# Side-chain choices in a nanobody against an EsaC protein analog

A glutamate on a loop of the target sits at the heart of this site, met by the nanobody's framework and by its binding loops CDR1 and CDR3. The target is the EsaC protein analog (Listeria type 3) from Streptococcaceae.

Target sequence: MLPIGSIVYLKEGNRKIMVLNRGAILNQEGENIIFDYSGCIYPVGLEAEHVFYFNEENVDRVIFEGFKDEEESRYQELYRQWLAENATRLKKGKTGND

Starting nanobody: QVQLQESGGGLVQAGGSLRLSCTTSGRSLNTYVYSWFRQAPGEEREFVGAILWAEGVTDYADSVKGRFTISRDNAKNTFYLQMNSLKTEDTAVYYCAAKRVNVFYPGRSYAYWGQGTQVTVSS

In silico complex, binder last:
Amino acid sequence: MLPIGSIVYLKEGNRKIMVLNRGAILNQEGENIIFDYSGCIYPVGLEAEHVFYFNEENVDRVIFEGFKDEEESRYQELYRQWLAENATRLKKGKTGND
Amino acid sequence: QVQLQESGGGLVQAGGSLRLSCTTSGRSLNTYVYSWFRQAPGEEREFVGAILWAEGVTDYADSVKGRFTISRDNAKNTFYLQMNSLKTEDTAVYYCAAKRVNVFYPGRSYAYWGQGTQVTVSS
Repeated sequence: MLPIGSIVYLKEGNRKIMVLNRGAILNQEGENIIFDYSGCIYPVGLEAEHVFYFNEENVDRVIFEGFKDEEESRYQELYRQWLAENATRLKKGKTGND
Repeated sequence: QVQLQESGGGLVQAGGSLRLSCTTSGRSLNTYVYSWFRQAPGEEREFVGAILWAEGVTDYADSVKGRFTISRDNAKNTFYLQMNSLKTEDTAVYYCAAKRVNVFYPGRSYAYWGQGTQVTVSS
């Protein structure tokens, strides 16, 4: 799992994306759909029209791995536990053109 | 499927304020970016500002920054354009629009549009 502030290229993409959130949730047709990440265009930053939702399998290259300390390690452990506890009520978001 | 309906347009004096509303419908509201556009007669349609519904993040065109504010009310499925310090050059038909958020690749263009509401700023 990438820390926030990580910079990546997505598969089939040509823009650097900076990771902003992990476990981004959208409601789609009454279902809660979870994505591994949301991010913005590096170096522009957060813009309403240019926030991207994506999963680990969509990452082509990690250019920079964000800051990771004991707090981040703890967060990732708790997040994995939370996902396991909620696996039946969350659907993994699809990353196709839809 | 998103349906959009503007309201709140009208006549206002320069220096005044007006609030436009756009009521949205559908089951997946937070999967869209919602925007305001405007068009004066004989001119191209101009981006005014946008809100990413899921995050509440907003952006504005330079011509309206500091004067216009976009907000949303989740309970009413409505987003607003608060227009302050109005100028005669703000006179236009104002449209609300929606496009899907970017999932993996950049999203589509704005596919859903309201009918428009006239804003007229008199001197």

Every structure and binding effect described here is predicted by computation rather than measured. Numbering is sequential along each chain and follows no antibody scheme. Each mutant is built from and compared with the reference, the best design so far.

## 1. p.Val33Glu

Val33, in the nanobody's CDR1, rests against target Ala48 and the central glutamate, Glu49. With glutamate in its place, predicted affinity falls sharply. No reliable pose emerges, but a likely cause is that the mutation replaces a small nonpolar contact with a negative charge beside another.

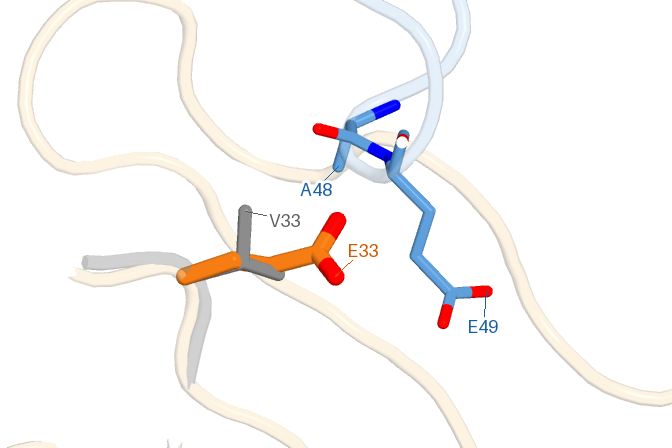
The p.Val33Glu mutant is laid onto the reference pose near target Ala48 and Glu49, with the old side chain gray, the new one orange and target residues blue. Only one of the repeated predictions is pictured each time, with dashes for its possible hydrogen bonds; a bond that most other predictions lack is treated as absent in the text.

## 2. p.Asn102Ser

In CDR3, Asn102 hydrogen-bonds to the backbone of target Glu49 and Val51, touches Phe52, and pairs its own backbone with that of Tyr53. The serine mutant ranks worse. Its placement on the target is uncertain, though serine is probably too short to reproduce the bonds made by the amide.

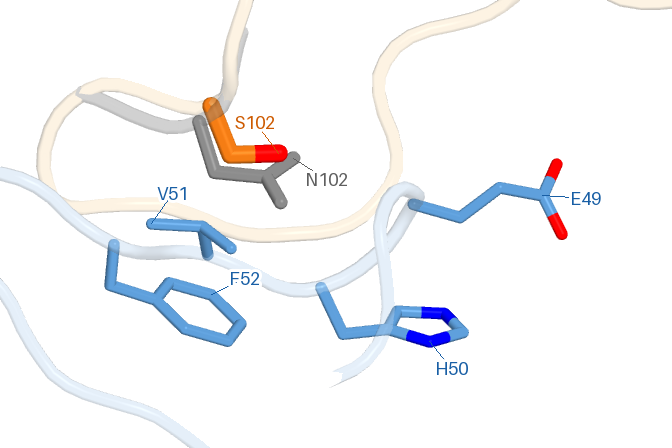
The p.Asn102Ser mutation is shown with target Glu49, His50, Val51 and Phe52.

## 3. p.Ala50Asn

Ala50 of CDR2 only grazes target Ala48 and Glu49. Asparagine here is predicted to destabilize the complex greatly. There is no dependable model of its contacts, but the space beside this target loop may be too tight for a larger, polar group.

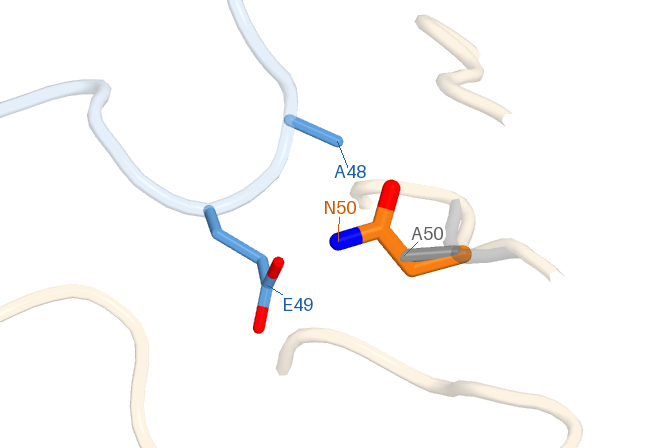
The p.Ala50Asn mutant is overlaid on the reference pose beside target Ala48 and Glu49.

## 4. p.Tyr105Arg

Tyr105 of CDR3 leans on Glu12, in another target loop. When arginine replaces it, computed binding goes up strongly, and this mutant becomes the reference. Arg105 forms a salt bridge with Glu12, and the nanobody's Phe104 now touches that glutamate too. Giving the acidic side chain a positive partner probably accounts for the gain.

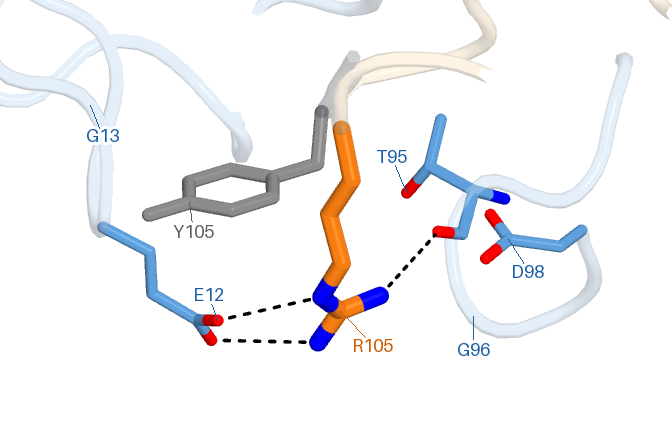
The p.Tyr105Arg mutation appears with target Glu12, Gly13, Thr95, Gly96 and Asp98.

## 5. p.Asn30Asp

Asn30 of CDR1 lies against Leu26 and Asn27 on a target strand and hydrogen-bonds to the backbone of Asn27. Predicted affinity rises markedly with aspartate, which joins Arg105 in the reference. Asp30 makes the same contacts as the asparagine, so they do not explain the improvement. The shape is nearly unchanged, which leaves the added charge as a possible cause.

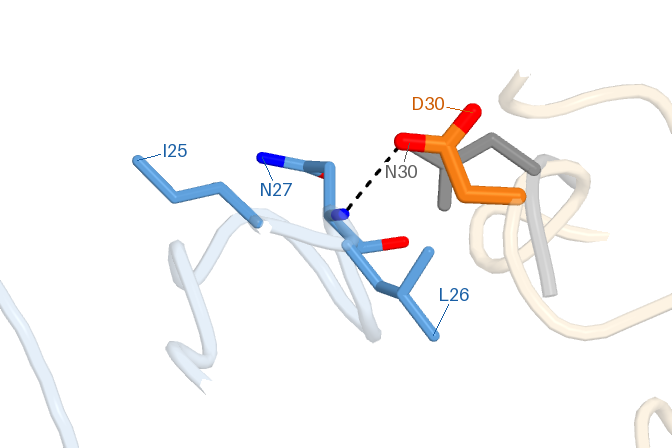
Target Ile25, Leu26 and Asn27 are drawn around p.Asn30Asp.

## 6. p.Ser28Thr

In the reference, Ser28 of CDR1 touches target Gln28 and hydrogen-bonds to the backbone of Glu29. Threonine is predicted to diminish binding. It keeps the Gln28 contact but loses the hydrogen bond, perhaps because its extra methyl group turns the hydroxyl away from the target backbone.

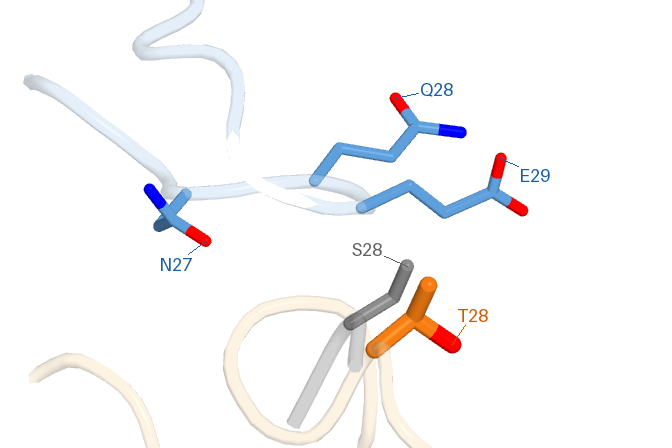
The p.Ser28Thr mutation is shown beside target Asn27, Gln28 and Glu29.

## 7. p.Asp59Tyr

Asp59 of CDR2 sits against target Glu47 and Ala48, with a hydrogen bond to the backbone of Ala48. The tyrosine mutant ranks far worse. It cannot be placed with confidence, and a plausible reading is that the ring is too bulky for a position so close to the target's main chain.

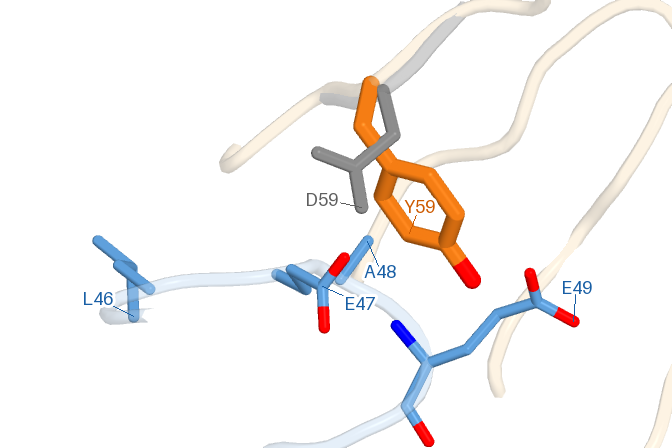
The p.Asp59Tyr mutant is laid onto the reference pose beside target Leu46 through Glu49.

## 8. p.Asp59Asn

This mutation keeps the shape of the nanobody's Asp59 but removes its charge next to target Glu47 and Ala48. Computed binding is about the same, and the reference keeps aspartate. Asn59 retains the Glu47 contact and the bond to the Ala48 backbone, loses the packing against Ala48, and adds a hydrogen bond to Glu49. Size and hydrogen bonding seem to matter more here than charge.

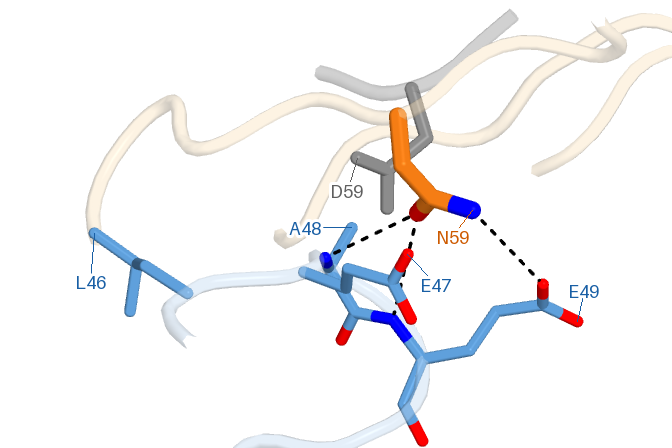
The p.Asp59Asn mutation appears with target Leu46, Glu47, Ala48 and Glu49.

## 9. p.Val57Ile

Val57 of CDR2 makes nonpolar contact with target Leu46 and Ala48. Isoleucine leaves predicted affinity essentially unchanged and is not carried forward. It touches the same residues, suggesting that the extra carbon finds little more surface to cover.

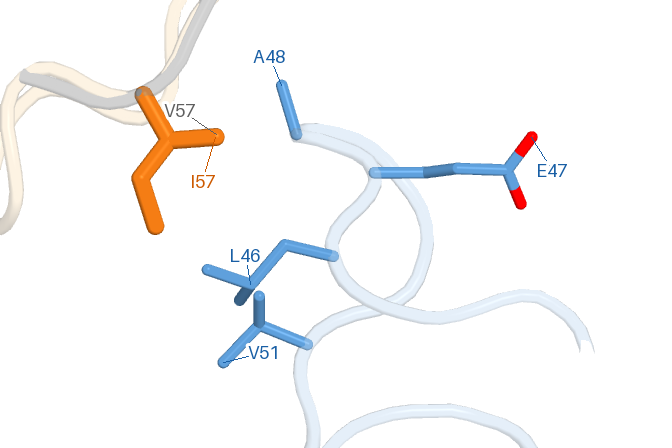
Target Leu46, Glu47, Ala48 and Val51 are drawn around p.Val57Ile.

## 10. p.Thr58Val

Thr58 of CDR2 has only a glancing contact with target Ala48. The valine mutant ranks about level with the reference, so threonine stays. Val58 makes no lasting contact with the target, and the exchange of hydroxyl for methyl probably matters little at so marginal a position.

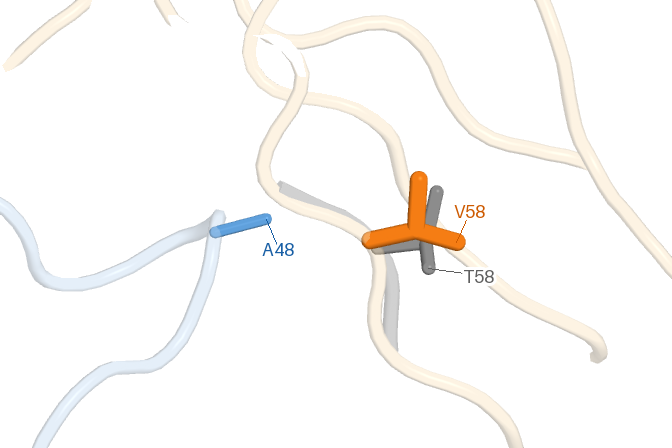
The p.Thr58Val mutation is shown with target Ala48.

## 11. p.Leu52Trp

Leu52 of CDR2 nestles against target Ala48 and Val51. With tryptophan, computed binding goes down steeply. The mutant has no trustworthy pose. Both side chains are hydrophobic, so the likelier problem is that a broad, rigid indole cannot fit where leucine does.

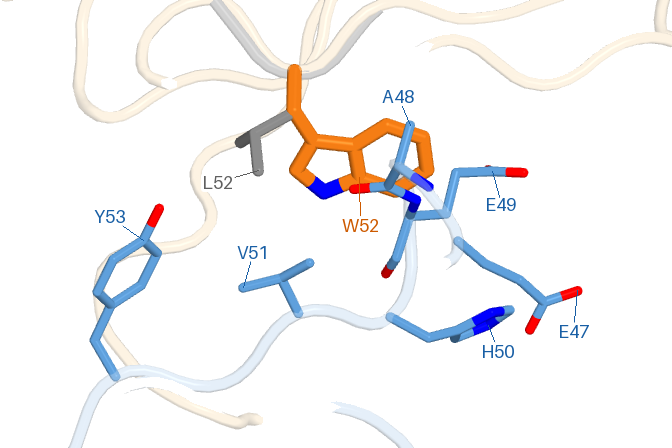
The p.Leu52Trp mutant is overlaid on the reference pose with target Glu47 through Val51 and Tyr53.

## 12. p.Asp59Phe

Phenylalanine replaces the nanobody aspartate that touches target Glu47 and bonds to the Ala48 backbone. The mutation is predicted to destabilize the complex severely, and the bound arrangement is uncertain. Since tyrosine behaves similarly while asparagine is tolerated, aromatic bulk and the loss of a short hydrogen-bonding group are the likely causes.

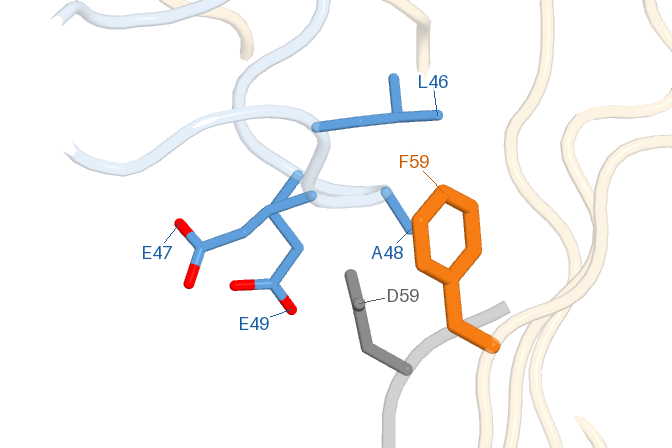
The p.Asp59Phe mutation appears beside target Leu46 through Glu49.

## 13. p.Val57Gln

A longer, polar side chain replaces the CDR2 valine that rests on target Leu46 and Ala48. Predicted affinity holds roughly steady, and valine remains. Gln57 keeps the same partners, as isoleucine does. The position may be open enough for the carbon chain to touch the target while the amide stays in water.

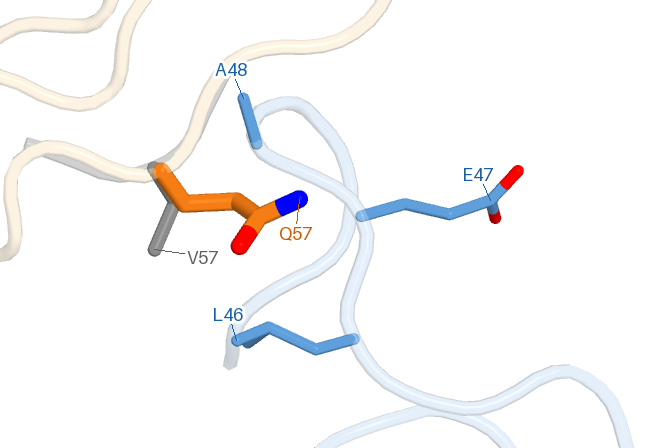
Target Leu46, Glu47 and Ala48 are drawn around p.Val57Gln.

## 14. p.Ser28His

Histidine takes the place of the CDR1 serine that contacts target Gln28 and bonds to the Glu29 backbone. This mutant ranks worse. His28 lies against Glu29 without the hydrogen bond, although the nanobody's Arg105 gains one to the backbone of target Gly96. Threonine and histidine both lose the serine's bond, which suggests that it is worth keeping.

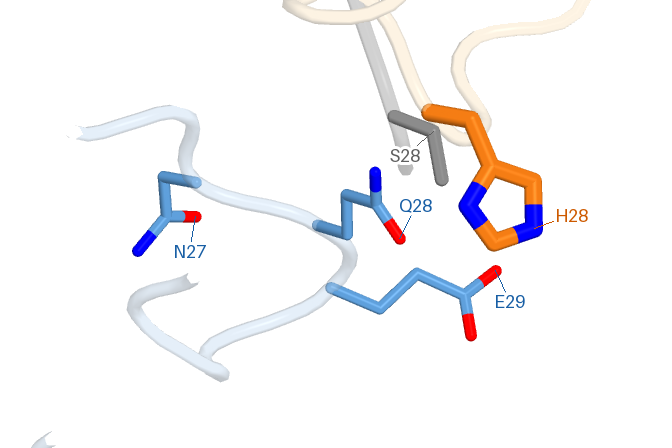
The p.Ser28His mutation is shown with target Asn27, Gln28 and Glu29.

## 15. p.Phe104Gly

Phe104 of CDR3 contacts target Leu10, Lys11, Glu12, Asn58 and Thr95, and its backbone hydrogen-bonds to that of Tyr53. Removing the side chain is predicted to boost binding, and the glycine mutant becomes the reference.

Gly104 keeps only the backbone bond, while neighboring Arg105 now packs against target Glu12 as well as forming its salt bridge. The ring may fit awkwardly among mostly polar neighbors, or it may keep the arginine from settling. A side chain can touch a broad surface without being favorable overall.

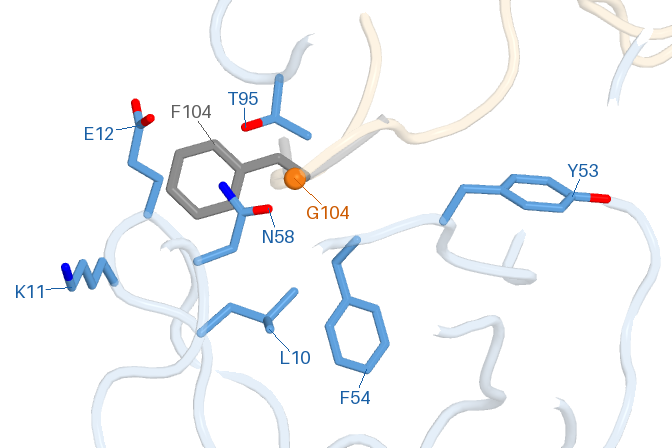
The p.Phe104Gly mutation appears with target Leu10, Lys11, Glu12, Tyr53, Phe54, Asn58 and Thr95.

## 16. p.Gly104Ala

The nanobody's Gly104 meets the target only through its backbone bond to Tyr53. Adding a methyl group leaves computed binding about the same, so glycine stays. Ala104 keeps that bond and touches target Asn58 and Thr95. Elsewhere, nanobody Ala50 gains contact with target Glu49, and Arg105 bonds to the backbone of target Thr95. Either small residue appears to suit the position.

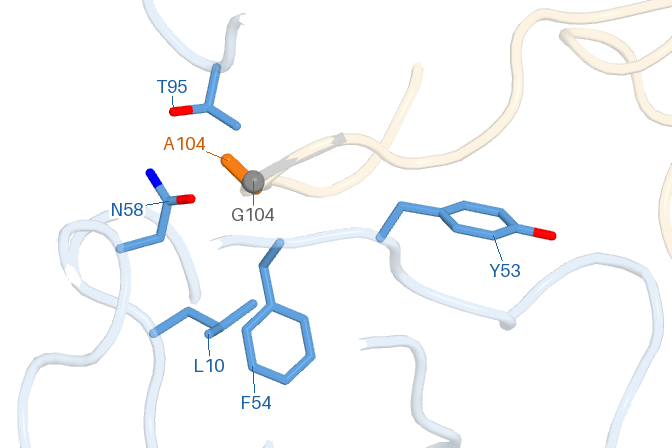
Target Leu10, Tyr53, Phe54, Asn58 and Thr95 are drawn around p.Gly104Ala.

## What the target asks of a binder

The best design carries p.Asn30Asp, p.Phe104Gly and p.Tyr105Arg. It ranks far better than the start, and its interface is modelled with confidence.

Final nanobody: QVQLQESGGGLVQAGGSLRLSCTTSGRSLDTYVYSWFRQAPGEEREFVGAILWAEGVTDYADSVKGRFTISRDNAKNTFYLQMNSLKTEDTAVYYCAAKRVNVGRPGRSYAYWGQGTQVTVSS

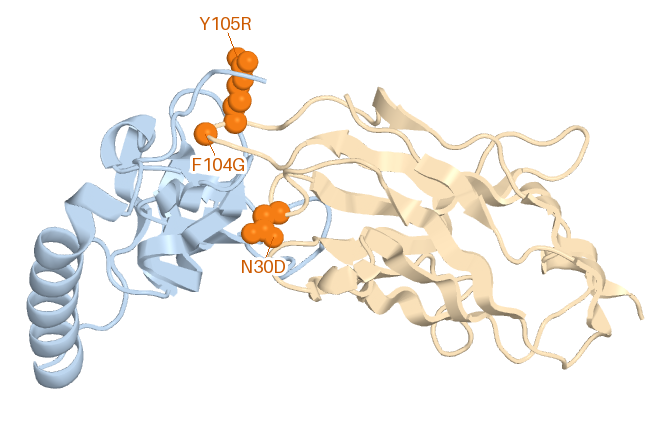
The whole final complex is shown with the target pale blue, the nanobody pale orange and the side chains that differ from the start as orange spheres.

In CDR3, the predictions favor Asn102 to bond with the backbone of target Glu49 and Val51, glycine or alanine at 104, and Arg105 to pair with target Glu12. The main chain at nanobody positions 102 and 104 also bonds to the target strand at Tyr53. In CDR1, they favor Ser28 and Asp30, which bond to the backbone of target Glu29 and Asn27, respectively.

Around target Ala48 and Glu49, compact nanobody side chains are preferred: Val33, Ala50, Leu52, and aspartate or asparagine at 59. The nanobody's Phe47, Lys99 and Tyr110 also contact Glu49, but no mutant tests them. Positions 57 and 58 accept the replacements tried without predicted gain.

The predictions argue against glutamate at nanobody position 33, asparagine at 50, tryptophan at 52 and aromatic rings at 59. They also disfavor enlarging Ser28 or shortening Asn102, whose side chains appear well sized to reach the target's backbone.